A lone phenylalanine stands out among the leucines, alanines and charged residues of a mostly helical site on the target, an Hpt domain-containing protein from Acidobacteriota.

Target sequence: MSASDLLDMTTIQNLVELDDGGHGLLSEMVAIFREDTPRRIQDILTAIAEGNAEELSRAGHALKGGSGALGANALRTLAAELEALGREGSSSAGPDLPGRLEGTFLASLAALEAIVEGLKKK

Starting nanobody: QVQLQESGGGLVQPGGSLRLSCAASGFIFDNSAFSWVRQAPGEGREWVSSIDQSDSLTYYADSVKGRFTIARDNVKNTLYLLMDSLKSDDTAVYYCARFELRGGRIEIDYWGQGTQVTVSS

Backbone model:
């Protein structure tokens, strides 16, 4: 998976420009993403384990929103797929989903943290 | 206490290869995901590559894909970055970072001291 598939750099650049080229807004959004997303992922995995399609849709929707606002497009896309799955009344996901969800999040976070750290040094 | 130590950098000519290592202690290595980032002189940090806790998922920045390979050795508790076809733009200090996701919480340990890679003719 490439970095351009992982993050929407246009969204990220727009957030930086809204803050006059500063890092405060992006840093705060990344901190919220770091703090909230582990629970969002756990909610999705719990919903799948419990066979709860309604909760899967709700948890997928929450992750989609948080990911999209920050330009975390790979995670947003995966969350949207899970949201749609739950809306169709299903909670069945492949055996590799937990790894995909966690791995995509951690790679996205690492990339976002590097961007924020780079802006602080400028 | 968690410790990360990068090593394996050096001076190399364009087209050369290097293998970076990140020795890790103070946590259960197998439960962690890892990333490499780099910082060139006068520039911000750039994410390079990540590997998940099962080593089945690897991620690469577009600038290094096809040239760099991230790997982990769970026996030696060591993370690697194999770098081939090096270019002058790869000149940077390289750092590793550790992540562990457990239930609804994340643990992050940033950066060892870094290891310098210099690619020059």
């Amino acid at each position: 998976m490439s970095a351009s598939d992982l993050l929407d750099m246009t969204t990220i650049q727009n957030l930086v420009e809204l803050d006059d080229g500063g890092h405060g807004l992006l840093s705060e959004m990344v901190a919220i993403f770091r703090e909230d997303t582990p629970r969002r992922i756990q909610d999705i995995l719990t919903a799948i384990a419990e066979g709860n399609a309604e909760e899967l849709s709700r948890a997928g929707h929450a992750l989609k929103g948080g990911s999209g606002a920050l330009g975390a497009n790979a995670l947003r896309t995966l969350a949207a797929e899970l949201e749609a799955l739950g809306r169709e009344g299903s909670s069945s996901a492949g055996p590799d989903l937990p790894g995909r969800l966690e791995g995509t999040f951690l790679a996205s976070l690492a990339a976002l943290e590097a961007i924020v750290e780079g802006l602080k040094k400028k | 206490q968690v410790q990360l130590q990068e090593s394996g950098g050096g001076l190399v000519q364009p087209g050369g290869s290097l293998r970076l290592s990140c020795a890790a202690s103070g946590f259960i290595f197998d439960n962690s995901a890892f990333s490499w980032v780099r910082q060139a002189p006068g520039e911000g940090r750039e994410w390079v590559s990540s590997i998940d806790q099962s080593d089945s998922l690897t991620y690469y920045a577009d600038s290094v894909k096809g040239r760099f390979t991230i790997a982990r050795d769970n026996v030696k508790n060591t993370l690697y970055l194999l770098m081939d076809s090096l270019k002058s733009d790869d000149t940077a200090v390289y750092y590793c970072a550790r992540f562990e996701l457990r239930g609804g919480r994340i643990e992050i340990d940033y950066w060892g001291q870094g290891t310098q890679v210099t690619v020059s003719s």

Nothing here is measured in a laboratory: structures and outcomes alike are computed. Numbering is sequential along each chain. Swapped residues belong to the binder, whose recognition loops are called CDRs, and the residues they touch belong to the target. Each mutant is made from and compared with the working design, the best so far.

Problem: In CDR3, Phe99 rests on Leu106 and Ala110, and Leu101 on Pro38, Glu102 and Phe105. Would histidine in place of Phe99, with isoleucine in place of Leu101, mature predicted affinity?

Solution: No, predicted affinity erodes sharply, and no reliable pose emerges. Polar histidine may suit this hydrophobic patch poorly, though the swaps are not separated here.

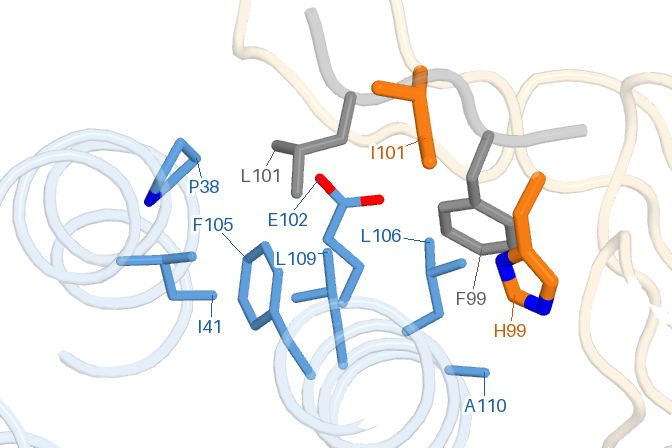
Histidine in place of Phe99 and isoleucine in place of Leu101 near target Pro38 and Leu106, with old side chains gray, new ones orange and target residues blue. In every panel, a dashed line is a polar contact in that particular model; the description keeps to bonds found in a majority of the models.

Problem: In CDR3, Ile106 touches Pro38, Phe105 and Leu106, while Ile108 touches Arg34. Is predicted binding preserved, improved or reduced with valine in place of Ile106 and proline in place of Ile108?

Solution: Improved, and both swaps enter the working design. Val106 meets Arg34, Phe105 and Leu109. Pro108 only grazes Arg34, which gains a backbone hydrogen bond from binder Glu107 and a salt bridge with binder Asp109. The loop may fit better, although Asp109 also nears the like-charged target Glu113.

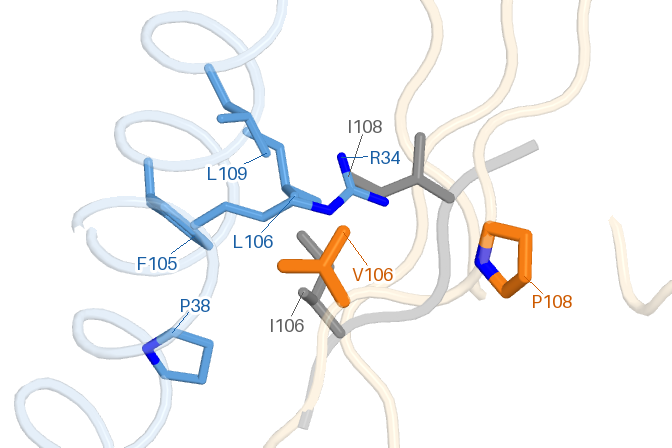
Valine in place of Ile106 and proline in place of Ile108, near target Arg34 and Phe105.

Problem: Ser35 in CDR1 just brushes Ala110. How would isoleucine in its place change the interaction?

Solution: It is predicted to weaken it greatly. Ile35 presses on Ala110, while binder Tyr59, Tyr60 and Asp62 lose contacts at the target's N-terminus. The added bulk may shift the binder.

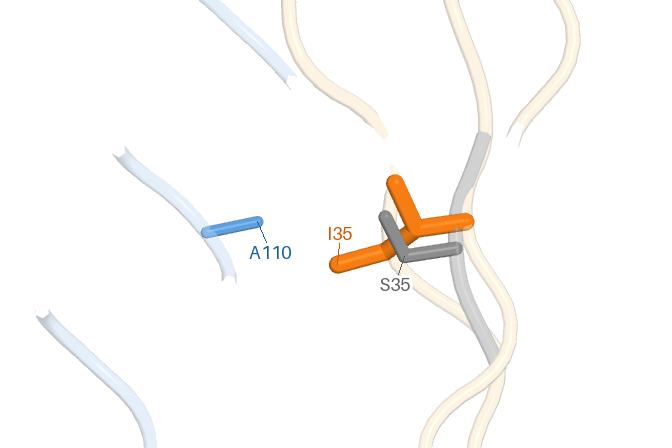
Isoleucine in place of Ser35, beside target Ala110.

Problem: Asp109 in CDR3 pairs with Arg34 and lies near Glu113. Does lysine in its place improve predicted binding?

Solution: No, it makes predicted binding worse. Lys109 forms a salt bridge with Glu113 instead, suggesting that the Arg34 pairing is worth more here.

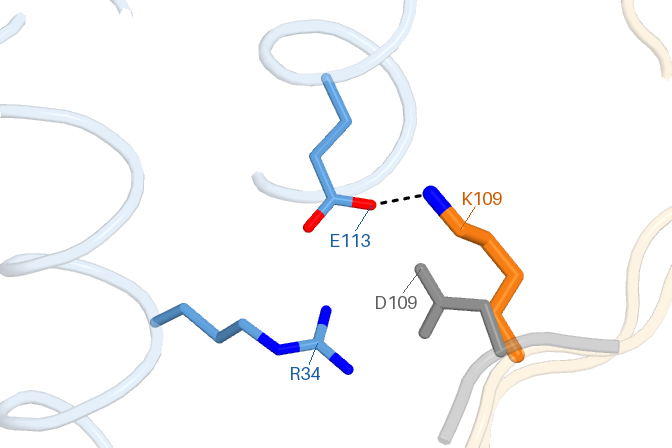
Lysine in place of Asp109, near target Arg34 and Glu113.

Problem: Ala33 in CDR1 touches Leu106, and Phe99 touches Leu106 and Ala110. Would valine in place of Ala33 and tyrosine in place of Phe99 count as affinity-maturing?

Solution: Yes, predicted affinity rises, and both are kept. Val33 stays on Leu106, while Tyr99 retains the ring's contacts, reaches Leu109 and hydrogen-bonds to Glu113. Fuller coverage of the helix may explain their joint gain.

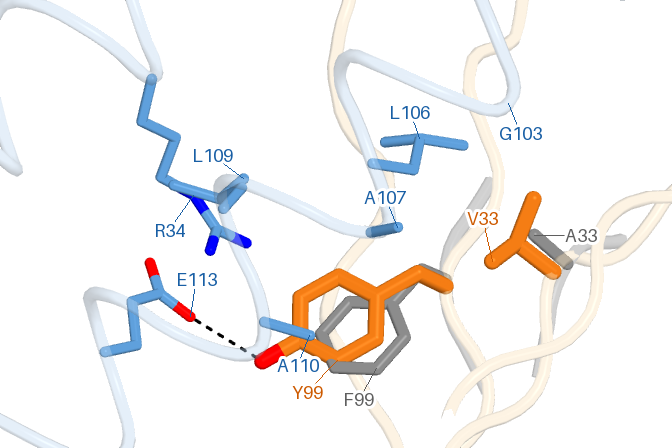
Valine in place of Ala33 and tyrosine in place of Phe99, near target Leu106 and Glu113.

Problem: Leu101 now lies against Pro38 and Glu102. Is predicted binding preserved, improved or reduced with isoleucine in its place?

Solution: Preserved, so leucine stays. Ile101 adds Phe105 and Leu106 to those contacts, but binder Tyr99 loses Leu109 and its bond to Glu113. The changes may cancel.

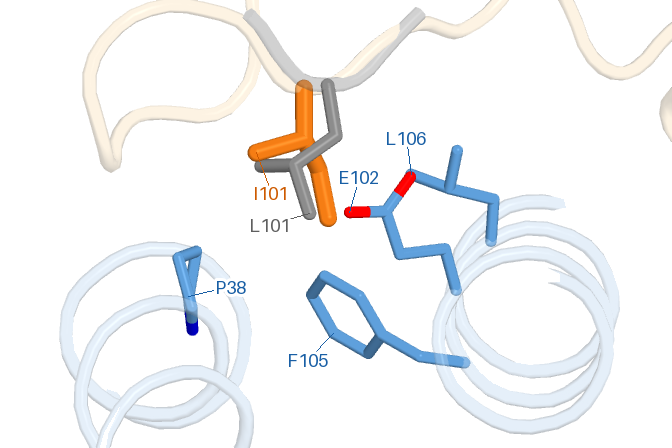
Isoleucine in place of Leu101, near target Pro38, Glu102 and Phe105.

Problem: In CDR2, Ser50 sits against Ala107 and Leu57 against Arg100. How would tyrosine in place of Ser50 and serine in place of Leu57 change the interaction?

Solution: They are expected to weaken it severely, leaving no dependable pose. Crowding at Ala107 or lost packing at Arg100 could be responsible.

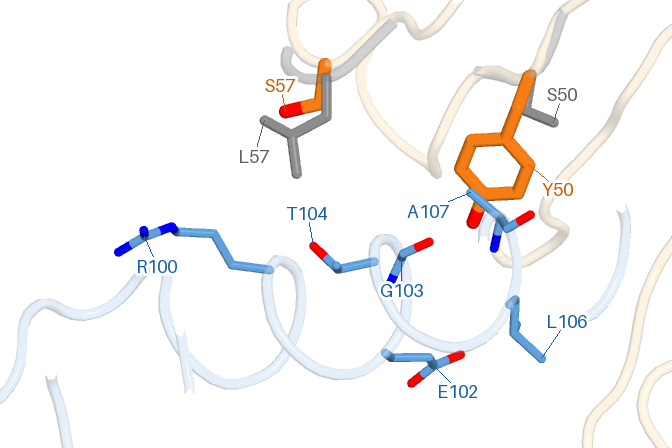
Tyrosine in place of Ser50 and serine in place of Leu57, overlaid on the earlier pose near target Ala107 and Arg100.

Problem: Leu57 touches Arg100, and Val106 touches Arg34, Phe105, Leu106 and Leu109. Does tyrosine in place of Leu57, with isoleucine in place of Val106, improve predicted binding?

Solution: No, it is roughly neutral, and neither is kept. Tyr57 adds a hydrogen bond to Arg100, and Ile106 trades the leucines for Pro38. Binder Gln53 and Tyr99 lose their hydrogen bonds to the target, perhaps offsetting any gain.

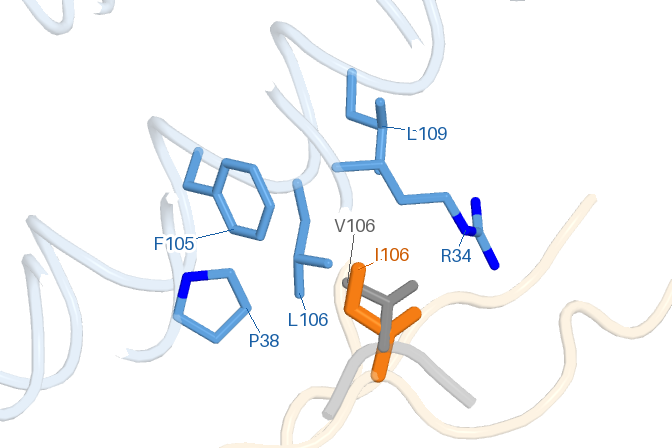
Isoleucine in place of Val106, near target Arg34, Pro38 and Phe105.

Problem: Tyr99 and Val106 both cover target Leu106 and Leu109. Would leucine in place of each mature affinity?

Solution: No, predicted affinity falls steeply. The binder docks differently, with Leu99 on Leu18 and its own Leu106 at Thr11 and Asn14. Hydrophobicity alone seems insufficient to hold the original fit.

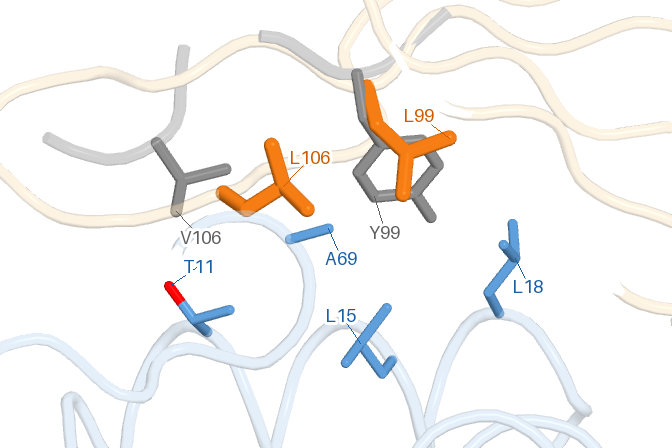
Leucines in place of Tyr99 and Val106 near target Thr11 and Leu18, with the old binder overlaid on the new pose.

Problem: Asn31 in CDR1 scarcely reaches Glu102. Is predicted binding preserved, improved or reduced with proline in its place?

Solution: Reduced. Pro31 settles against Glu102 and binder Val33 gains Gly103, but binder Gln53 loses its hydrogen bond to Glu102. Proline may constrain this loop unfavorably.

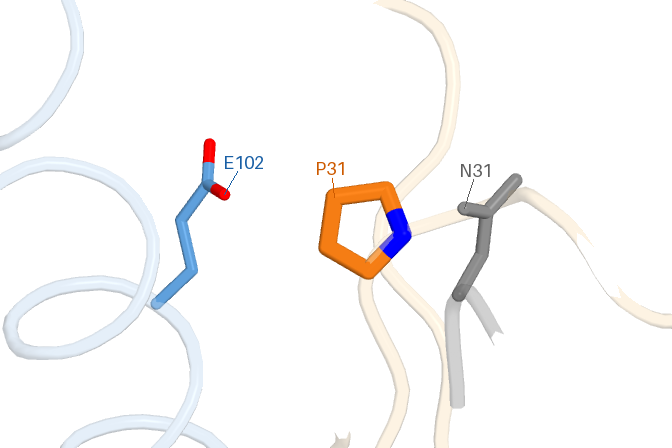
Proline in place of Asn31 near target Glu102, with the old binder overlaid on the new pose.

Problem: Ser35 grazes Ala110, and Leu101 touches Pro38 and Glu102. How would aspartate in place of Ser35 and isoleucine in place of Leu101 change the interaction?

Solution: The modelled interaction weakens greatly, with no trustworthy pose. Since Ile101 alone is neutral, aspartate is the likely cause, perhaps because it buries an unpaired charge.

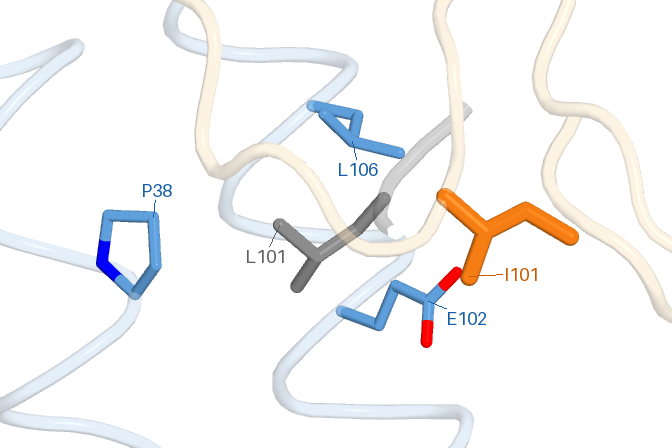
Isoleucine in place of Leu101, overlaid on the earlier pose near target Pro38 and Glu102.

Problem: Ser50 touches Ala107, while Tyr99 spans Leu106, Leu109, Ala110 and Glu113. Does glutamate in place of Ser50, with serine in place of Tyr99, improve predicted binding?

Solution: No, predicted binding is far worse, and the binder cannot be placed reliably. Removing the ring and putting a charge beside alanine are both plausible causes.

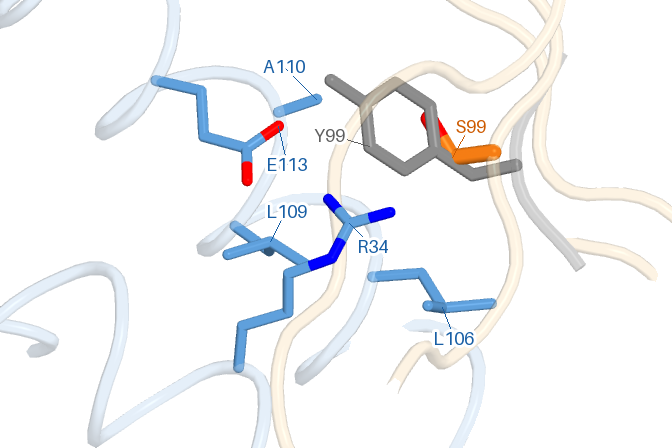
Serine in place of Tyr99, overlaid on the earlier pose near target Leu106 and Glu113.

Problem: Asp52 in CDR2 makes only glancing contact with Gly103. Would leucine in its place be affinity-maturing?

Solution: Yes, predicted affinity improves, and Leu52 joins the working design. It lies on Gly103, as binder Val33 now does, and binder Tyr59 reaches Ala74. Glycine leaves the helix surface open, which probably suits a nonpolar neighbor better than a carboxylate. The gain comes despite binder Trp47, Gln53 and Leu57 losing Ala3, Glu102 and Arg100, respectively.

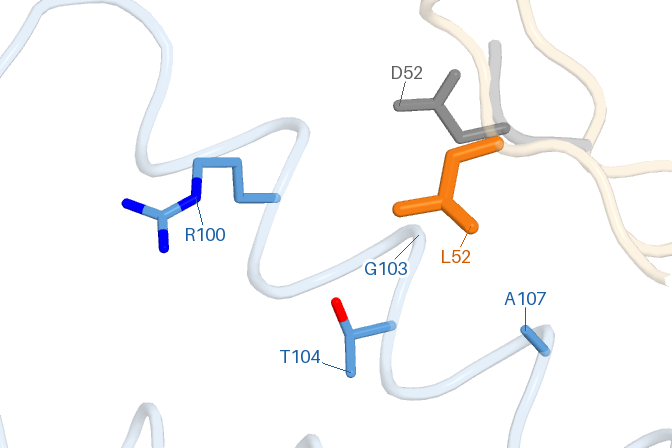
Leucine in place of Asp52, near target Gly103 and Thr104.

Problem: Val33 covers Gly103, Leu106 and Ala107, while Glu100 in CDR3 skims Leu106. Is predicted binding preserved, improved or reduced with alanine in place of Val33 and isoleucine in place of Glu100?

Solution: Greatly reduced. Ala33 retains only Leu106, which Ile100 still hardly reaches. Lost valine packing is a plausible reason, though neither swap is isolated.

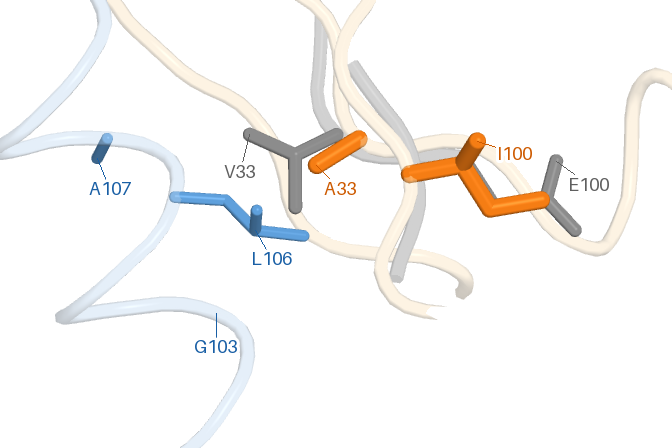
Alanine in place of Val33 and isoleucine in place of Glu100, near target Gly103 and Leu106.

Problem: Ser35 brushes Ala110, and Gly104 in CDR3 brushes Pro38. How would tyrosine in place of each change the interaction?

Solution: The pair is predicted to weaken it sharply. Tyr35 meets Ala110, Tyr104 meets Gln42, and binder Arg45 gains Glu117. These contacts do not explain the loss, though crowding at binder position 35 would fit the earlier mutants.

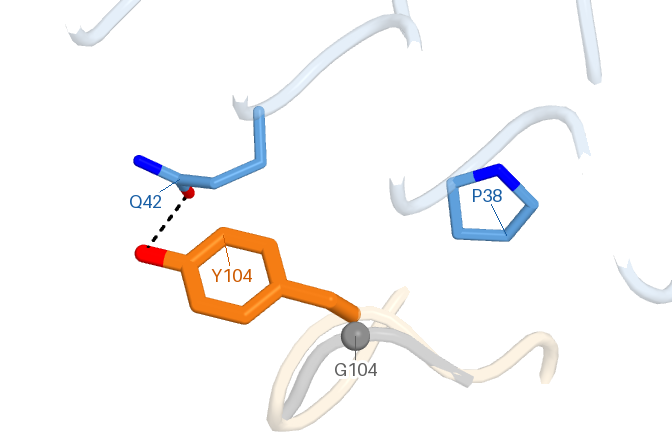
Tyrosine in place of Gly104, near target Pro38 and Gln42.

Problem: Tyr59 in CDR2 touches Leu6 and Ala74, and Tyr99 lies along the helix from Leu106 to Glu113. Does phenylalanine in place of Tyr59, with valine in place of Tyr99, improve predicted binding?

Solution: No, predicted binding is much worse, with no convincing pose. Valine may be too short to replace the ring, but Tyr59's lost hydroxyl could also matter.

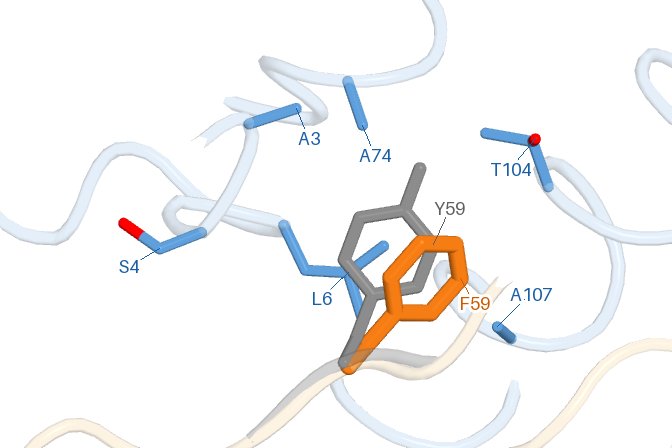
Phenylalanine in place of Tyr59, overlaid on the earlier pose near target Leu6 and Ala74.

Problem: In CDR3, Arg105 forms a salt bridge with Glu35, and Val106 touches Arg34, Phe105, Leu106 and Leu109. Would serine in place of Arg105 and isoleucine in place of Val106 mature affinity?

Solution: No, they erode predicted affinity. Ser105 has no lasting contact, and Ile106 again exchanges the leucines for Pro38. The missing salt bridge may contribute, alongside the shifted packing.

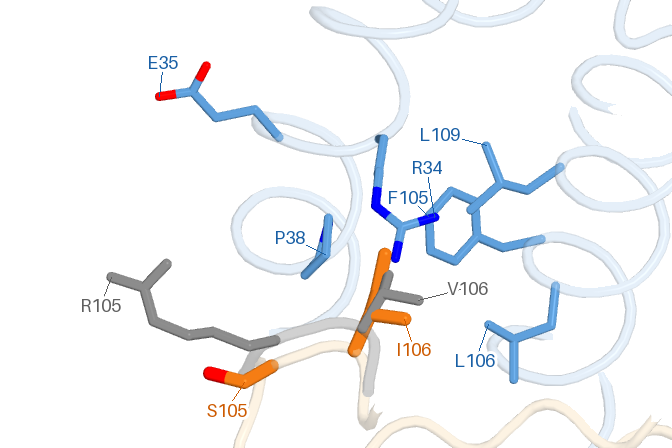
Serine in place of Arg105 and isoleucine in place of Val106, near target Glu35 and Phe105.

The best design overall carries Val33, Leu52, Tyr99, Val106 and Pro108. It is predicted to bind far better than the starting nanobody, with a confidently modelled interface.

Final sequence: QVQLQESGGGLVQPGGSLRLSCAASGFIFDNSVFSWVRQAPGEGREWVSSILQSDSLTYYADSVKGRFTIARDNVKNTLYLLMDSLKSDDTAVYYCARYELRGGRVEPDYWGQGTQVTVSS

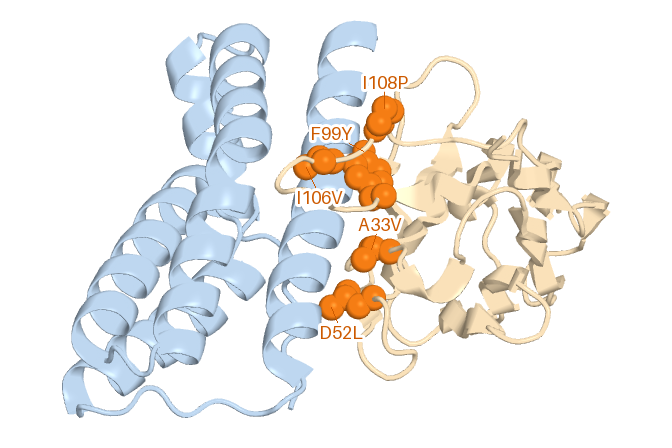
The final complex, with the target pale blue, the binder pale orange and side chains that differ from the start as orange spheres.

The predictions favor closely fitted, largely nonpolar coverage of the target helix from Gly103 to Ala110. On the binder, that means valines at 33 and 106, leucine at 52, an aromatic ring such as tyrosine at 99, and leucine or isoleucine at 101. Among the retained swaps, only Leu52 shows its benefit alone, since the others arrive in pairs.

At the rim, the predictions favor keeping binder Arg105 opposite target Glu35, and aspartate over lysine at binder 109, although its bridge to target Arg34 is absent from the final model. They favor small serines at binder 35 and 50, facing target alanines. They disfavor mutants that put bulk or negative charge at those serines, proline at binder 31, or histidine, leucine, serine or valine at binder 99.